# Side-chain swaps in a minibinder against a DUF1642 protein

A tryptophan presents its broad indole ring at a largely helical site on the target, a DUF1642 domain-containing protein. Facing it is a minibinder of 72 residues. All structures and outcomes here are computed predictions, with nothing measured in a laboratory.

Target sequence: MNKKEIIDELEYNQHPLASSQEEIEWNNALDLAIDIIKEELDEPEKPIVPQYVADYIDSEQYSCSTLSEALDNMDDEKRILDWFYVNPETFAKAWIYGYEVEKEKLYTVELPNHNSDGSIHIILIKTEEGICIDCYSSISYRNLSIAQLTEAEIKKDFDWAWQFAEEVEK

Starting binder: SAAEEAAAEKPMFQKVLTVLQVKRALINIYIRRVDEQPDSPDAREFRRALMDQKRRANNLIAMVQGAIAENS

Modelled complex:
């Protein structure tokens, strides 16, 4: 069969008046297949996926798993299966075109300091024992990896300090 | 040439096959979850729709696999 005959069959199998979520999702999958055949994905953007999804795809492809094997192996990986259930087309694109890994936003937290000198920065840092408060004498603390925290890390024990969080630029 | 066109189309059809196989895997997950639900007229109707989608997916997969084999 040629490209046109395959496109015609894909279009024939779409729901012409899709109204339910599963009908809409079916048509979306067939639209992606049609777009691939038409080469309308001129430079397909790599999807952004969580690190654990990236690790799964890399592991399966390094092991030379077929797609069918990778899809079957998900049954033993609840977190991957749950993500796939919500993001099946994103998984398909990541498998075909590769991916970019989602980078968590990082923040620095500087607490108010009543010292009129202003030379002491009271900040949150990450230690082996958890998040704690420490003092630094240089604004360059913002470049230290131990001072760069995720929203989840801050909110775990220092939710009250979230109001002072500033996003780290690149 | 026809041979050069056939060789170029195989990677494209493999991408299409990936999309279809992913959708079939998702449909299979939906069917398993419906089968875990109490039996009801709504559940039976939803399951019937899913089985129709699965049949269509199987036919489309076979069609694309045939196209890949022709171009091998």
């Amino acid at each position: 069969m040629n490209k046109k005959e395959i496109i015609d069959e894909l279009e024939y199998n779409q729901h012409p008046l899709a109204s339910s979520q599963e009908e809409i999702e079916w048509n979306n999958a067939l639209d992606l297949a049609i777009d691939i055949i038409k080469e309308e994905l001129d430079e397909p953007e790599k999807p952004i996926v969580p690190q654990y999804v990236a690790d799964y795809i890399d592991s399966e492809q390094y092991s030379c798993s077929t797609l069918s094997e990778a899809l079957d192996n998900m049954d033993d990986e609840k977190r991957i299966l749950d993500w796939f259930y919500v993001n099946p087309e994103t998984f398909a694109k990541a498998w075909i075109y590769g991916y970019e890994v989602e980078k968590e936003k990082l923040y620095t937290v500087e607490l108010p300091n009543h010292n009129s000198d202003g030379s002491i920065h009271i900040i949150l840092i990450k230690t082996e024992e958890g998040i704690c408060i420490d003092c630094y004498s240089s604004i360059s603390y913002r470049n230290l990896s131990i001072a760069q925290l995720t929203e989840a890390e801050i909110k775990k024990d220092f939710d009250w300090a979230w109001q002072f969080a500033e996003e780290v630029e690149k | 040439s026809a041979a050069e066109e056939a060789a170029a189309e195989k990677p494209m059809f493999q991408k299409v096959l990936t999309v279809l196989q992913v959708k079939r895997a998702l449909i299979n997950i939906y069917i398993r979850r419906v089968d875990e639900q109490p039996d009801s007229p709504d559940a039976r109707e939803f399951r019937r729709a899913l089985m129709d989608q699965k049949r269509r997916a199987n036919n489309l997969i076979a069609m694309v696999q045939g196209a890949i084999a022709e171009n091998s």

Each trial makes swaps in the reference, the best binder so far, and only a variant that beats it replaces it. Swaps come in groups, so their individual effects can only be inferred.

## Trial 1

What do p.Arg33Leu and p.Gln53Arg do to the starting binder?

Result: The modelled interaction gets weaker. On the binder's first helix, Leu33 still touches target Tyr85 but cannot keep arginine's salt bridge to target Asp82. On the second helix, Arg53 stays against target Trp26, trading a hydrogen bond to the backbone of target Glu22 for a salt bridge to that residue and a hydrogen bond to target His15. The gains apparently fall short of the losses.

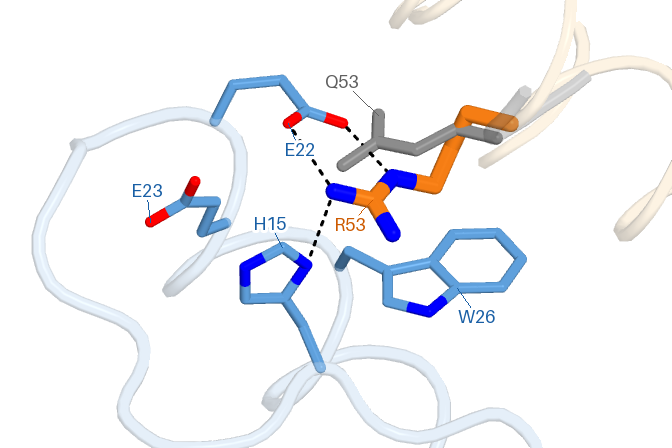
The p.Gln53Arg swap, old side chain in gray and new in orange, with target His15, Glu22, Glu23 and Trp26 in blue. Only one of the repeated predictions is pictured each time, with dashes for its possible hydrogen bonds; the text goes by what most predictions agree on, which may be fewer bonds.

## Trial 2

How does the binder fare with p.Phe13Trp and p.Glu36Ala?

Result: It comes out ahead in the prediction and becomes the reference. Binder Phe13, on the first helix, touches only target Ile6, whereas the larger tryptophan also reaches target Lys3 and Ile37. Binder position 36 makes no lasting contact in either form, so wider coverage of this mostly nonpolar patch is the likelier explanation.

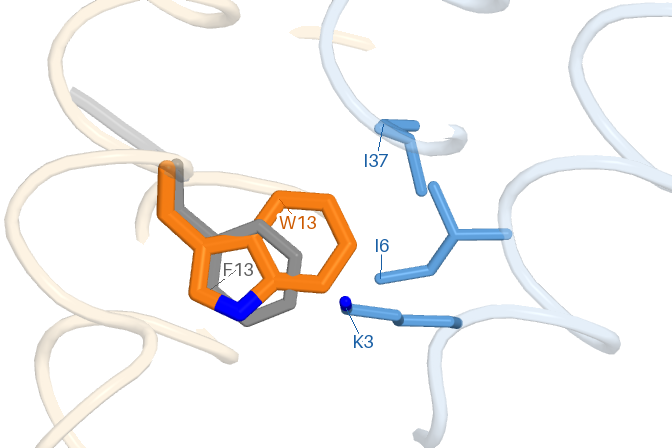
The p.Phe13Trp swap beside target Lys3, Ile6 and Ile37.

## Trial 3

What follows from p.Glu9Asp with p.Phe46Tyr?

Result: Predicted affinity is lower. Near the binder's N-terminus, Asp9 forms a salt bridge with target Lys3, where glutamate simply leans against it. Tyr46, on the second helix, rests on target Glu22 just as phenylalanine does. These contacts do not explain the decline, but they show that a new salt bridge need not mean a better design.

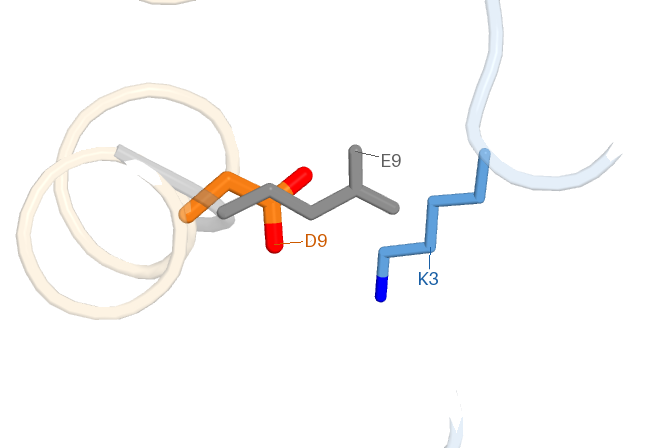
The p.Glu9Asp swap beside target Lys3.

## Trial 4

How do p.Thr18Gly and p.Phe46Asn affect the interface?

Result: The variant falls far behind in the prediction. Binder Thr18 fits against target Leu67 and Ile96; glycine only grazes the leucine and is also a poor helix former. Binder Asn46 loses hold of target Glu22, and the hydrogen bonds from binder Gln53 and Arg56 disappear. Removing bulk from both helices probably loosens the fit.

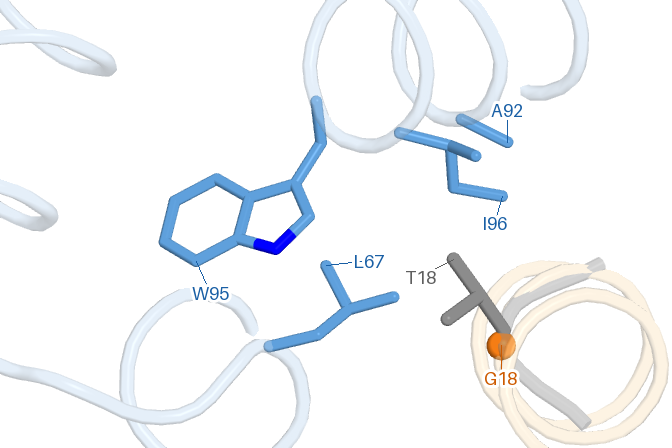
The p.Thr18Gly swap with target Leu67, Ala92, Trp95 and Ile96.

## Trial 5

What happens with p.Leu26Lys and p.Ala57Glu?

Result: The modelled interaction gets much weaker. Binder Lys26 keeps leucine's contacts with target Tyr85 and Pro88, adding a salt bridge to target Glu25 and a hydrogen bond to the Tyr85 backbone. However, binder Ala57 sits against target Trp26, which glutamate scarcely touches, and binder Ile27 loses that ring too. A larger, charged side chain may fit poorly beside the indole, although the lysine could share the blame.

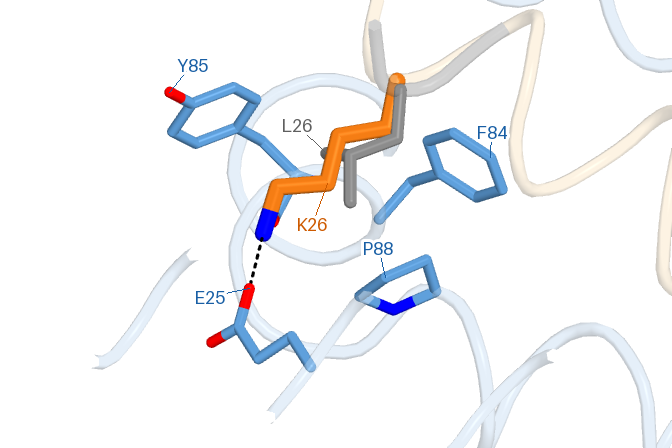
The p.Leu26Lys swap with target Glu25, Phe84, Tyr85 and Pro88.

## Trial 6

Where do p.Arg33Gln and p.Glu70Tyr leave the design?

Result: It comes out behind in the prediction. Binder Arg33 lies against target Tyr85, and glutamine keeps that contact while adding a hydrogen bond. Near the binder's C-terminus, Tyr70 gives up glutamate's hydrogen bond to the backbone of target Met1. Either that loss or the removal of positive charge near target Asp82 could be responsible.

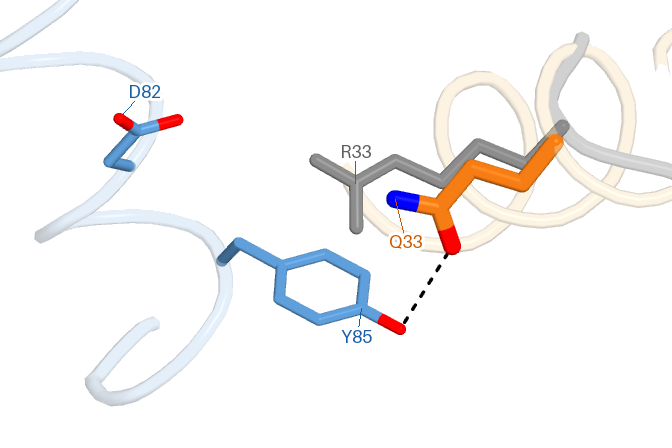
The p.Arg33Gln swap with target Asp82 and Tyr85.

## Trial 7

What is the effect of p.Gln21Phe and p.Leu60His?

Result: Predicted affinity is much lower, and the binder cannot be placed reliably. In the reference, binder Gln21 touches target Leu67, while binder Leu60 nestles among target Glu9, Leu10, Asn13, Trp26 and Leu30. A flat, polar histidine plausibly suits that pocket badly, but the new contacts of both swaps are unknown.

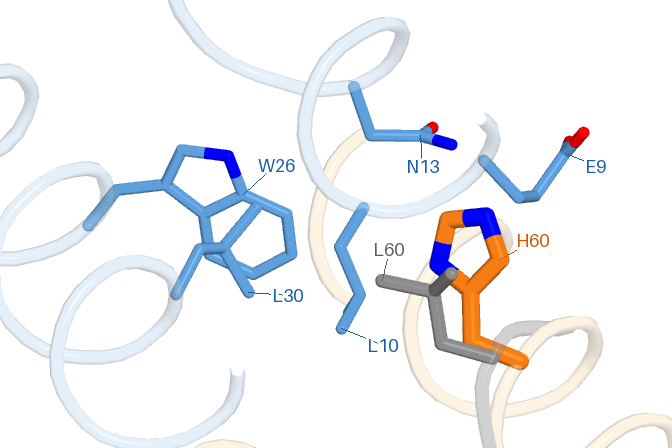
The p.Leu60His swap, with the variant overlaid on the earlier design's pose, among target Glu9, Leu10, Asn13, Trp26 and Leu30.

## Trial 8

How does the pair p.Val16Asn and p.Ile27Tyr perform?

Result: It lands far behind in the prediction, with no trustworthy binding arrangement. In the reference, binder Val16 meets target Ile36 and Ile37, and binder Ile27 meets target Trp26. Asparagine would put a polar amide against hydrocarbon, and tyrosine might crowd the indole. Both explanations remain tentative.

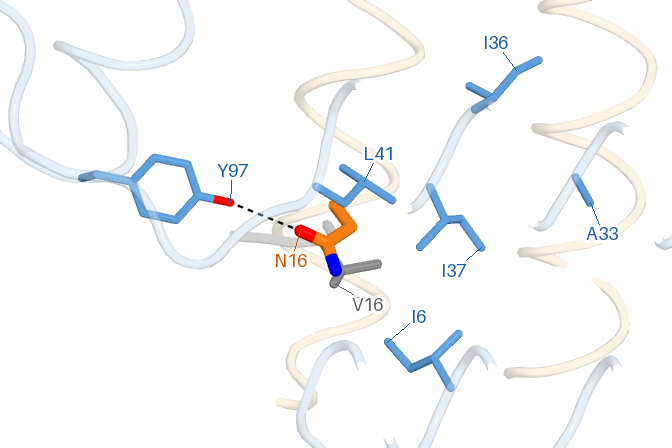
The p.Val16Asn swap with target Ile6, Ala33, Ile36, Ile37, Leu41 and Tyr97.

## Trial 9

What do p.Leu26Gln and p.Phe46Leu bring?

Result: The modelled interaction gets stronger, and both swaps enter the reference. Binder Gln26 retains target Tyr85 and Pro88, reaches Phe84 and hydrogen-bonds to the Tyr85 backbone. Binder Leu46 preserves the contact with target Glu22. Binder Val22 loses target Leu71, and binder Tyr30 loses its hydrogen bond to target Glu25. Glutamine's mix of packing and hydrogen bonding may help, but lysine makes the same backbone bond in trial 5, so that bond alone guarantees nothing.

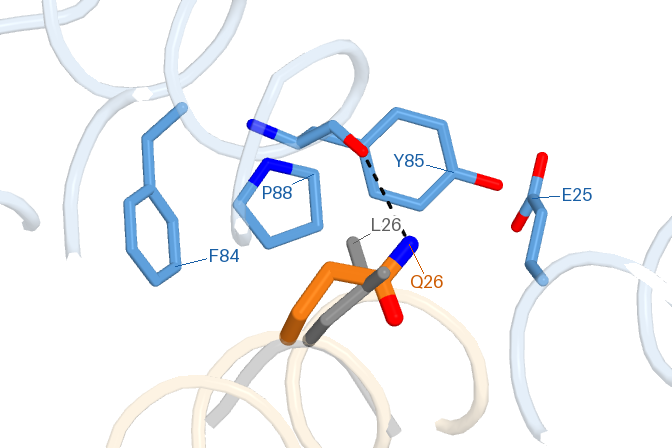
The p.Leu26Gln swap with target Glu25, Phe84, Tyr85 and Pro88.

## Trial 10

What comes of combining p.Met12Lys, p.Arg33Gln and p.Glu70Lys?

Result: Predicted affinity is lower. Binder Met12 lies against target Lys3 and Ile37; lysine keeps Ile37 and pairs with target Glu39, but brings its positive charge close to Lys3. Binder Gln33 exchanges the salt bridge to target Asp82 for a hydrogen bond to Tyr85. Binder Lys70 loses the hydrogen bond to the backbone of target Met1. Each swap has a plausible cost.

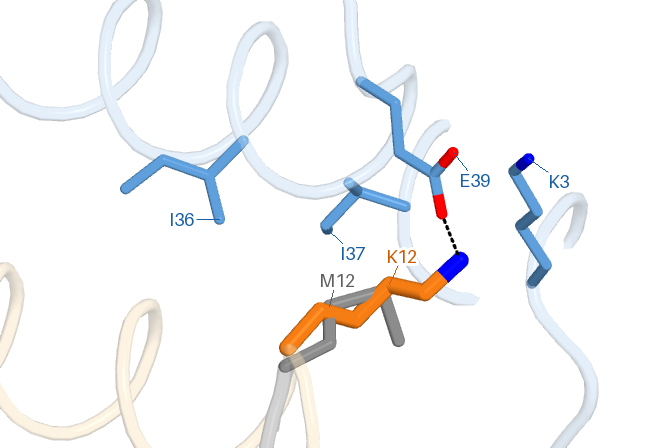
The p.Met12Lys swap with target Lys3, Ile36, Ile37 and Glu39.

## Trial 11

How do p.Lys23Glu and p.Ala67Ile compare with the reference?

Result: The prediction is about level, so neither swap is kept. Binder position 23 touches target Trp26 and Ala29 with either charge, suggesting that the side chain's hydrocarbon stem does the work. Binder Ile67 makes fuller contact with target Ile6 than alanine does, but binder Met63 loses that same partner, possibly cancelling the gain.

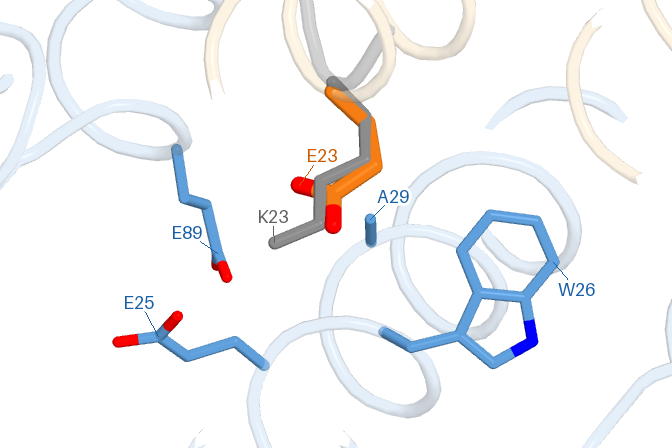
The p.Lys23Glu swap with target Glu25, Trp26, Ala29 and Glu89.

## Trial 12

What changes with p.Lys15Trp and p.Gln26His?

Result: The modelled interaction gets weaker. Binder Trp15 meets the same target residues as lysine: Ile36, Ile96 and Tyr97. Binder His26 likewise reproduces glutamine's packing and backbone hydrogen bond. The contacts leave the decline unexplained, though rigid rings may settle less comfortably here than flexible chains.

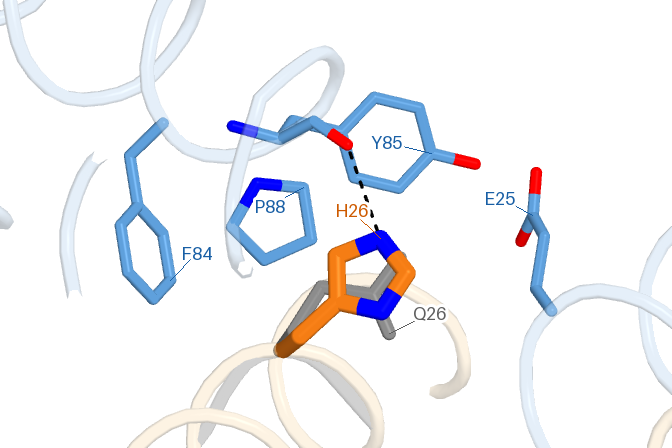
The p.Gln26His swap with target Glu25, Phe84, Tyr85 and Pro88.

## Trial 13

What does the prediction make of p.Lys15Phe and p.Ala25Ile?

Result: Predicted affinity is much lower. Binder Phe15 keeps lysine's partners, and binder Ile25 keeps alanine's, target Leu71 and Phe84. Yet nearby binder Gln21 and Val22 both lose target Leu67, and new polar contacts elsewhere do not compensate. The extra bulk may prop the first helix away from the target.

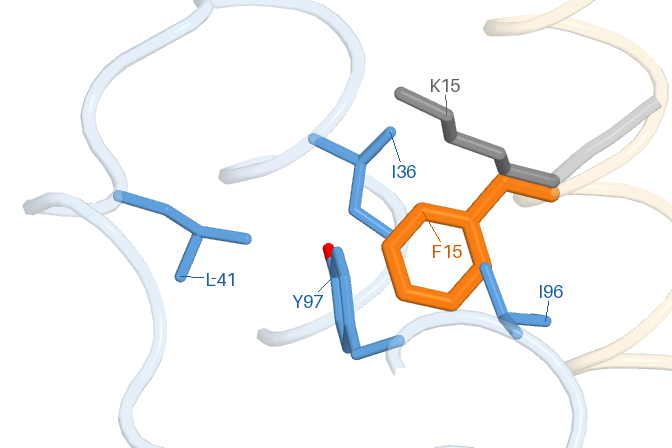
The p.Lys15Phe swap with target Ile36, Leu41, Ile96 and Tyr97.

## Trial 14

How does the design respond to p.Met12Tyr and p.Arg33Ser?

Result: It comes out behind in the prediction. Binder Tyr12 takes over methionine's contacts with target Lys3 and Ile37, while its neighbour Trp13 loses both, perhaps through crowding. Binder Ser33, much shorter than arginine, holds neither target Asp82 nor Tyr85.

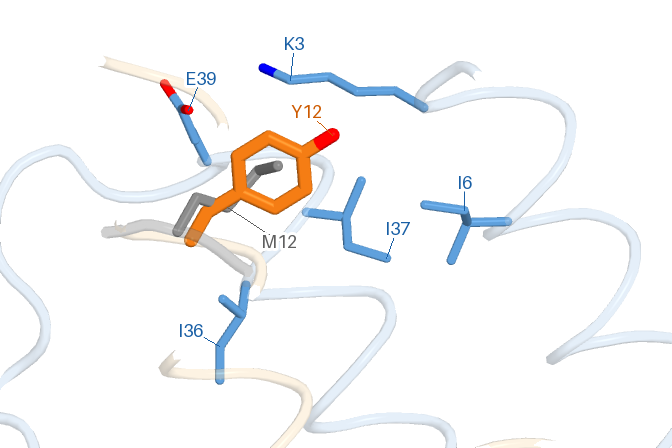
The p.Met12Tyr swap with target Lys3, Ile6, Ile36, Ile37 and Glu39.

## Trial 15

What is the outcome of p.Glu9Leu, p.Trp13Tyr and p.Tyr30Arg?

Result: Predicted affinity is higher, and all three swaps join the reference. Binder Arg30 keeps tyrosine's contact with target Tyr85, adds a hydrogen bond to it, leans on target Glu22 and forms a salt bridge with target Glu25. Binder Leu9 still touches target Lys3, while binder Tyr13 retains only Ile6 of tryptophan's partners. Arginine's fit to this acidic patch is the most visible gain, though its contribution is not isolated.

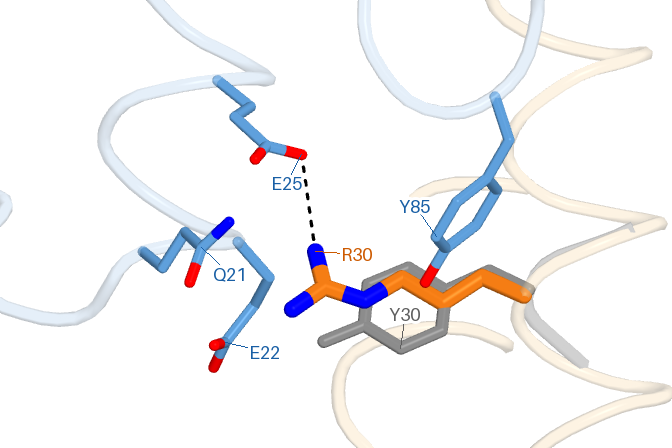
The p.Tyr30Arg swap with target Gln21, Glu22, Glu25 and Tyr85.

## Trial 16

What do p.Ala25Pro and p.Leu60Ala do?

Result: The modelled interaction gets much weaker. Binder Pro25 keeps target Phe84 but loses Leu71, and proline tends to distort a helix. Binder Ala60 only brushes target Leu10, leaving leucine's pocket beside target Trp26 largely empty. Either change could account for the drop.

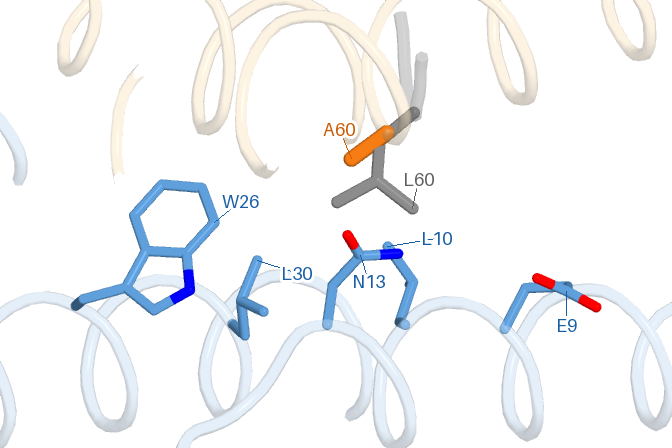
The p.Leu60Ala swap with target Glu9, Leu10, Asn13, Trp26 and Leu30.

## What this target wants

The best design comes from trial 15. It has a confidently predicted interface and comes out far ahead of the start in the prediction, carrying p.Glu9Leu, p.Phe13Tyr, p.Leu26Gln, p.Tyr30Arg, p.Glu36Ala and p.Phe46Leu.

Final binder: SAAEEAAALKPMYQKVLTVLQVKRAQINIRIRRVDAQPDSPDARELRRALMDQKRRANNLIAMVQGAIAENS

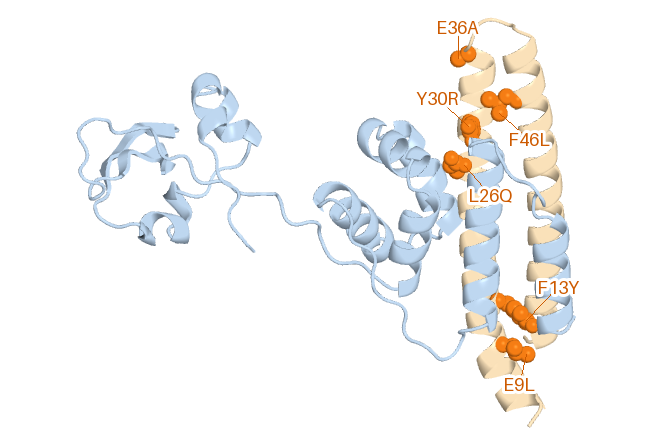
The whole final complex, with the target in pale blue, the binder in pale orange and side chains that differ from the start as orange spheres.

The predictions favor close, mostly nonpolar packing along the binder's first helix: Met12, an aromatic residue at 13, Val16, Thr18, Val22 and a small Ala25, with flexible Lys15 lying across target Ile36, Ile96 and Tyr97. Around target Trp26, they favor binder Ile27, a compact Ala57 and a pocket-filling Leu60.

Near target Tyr85, they favor long polar side chains that also pack: binder Gln26 bonding to the backbone, and Arg30 and Arg33 pairing with target Glu25 and Asp82. Binder Leu46 suffices against target Glu22, while Glu70 holds the backbone of target Met1.

With the caution that no swap is tested alone, the predictions argue against rings at binder position 15, bulk or proline at 25, glycine at 18, polar replacements at 16, 57 or 60, shrinking Leu60 and replacing Arg33. They give no support to gaining a salt bridge at the expense of packing.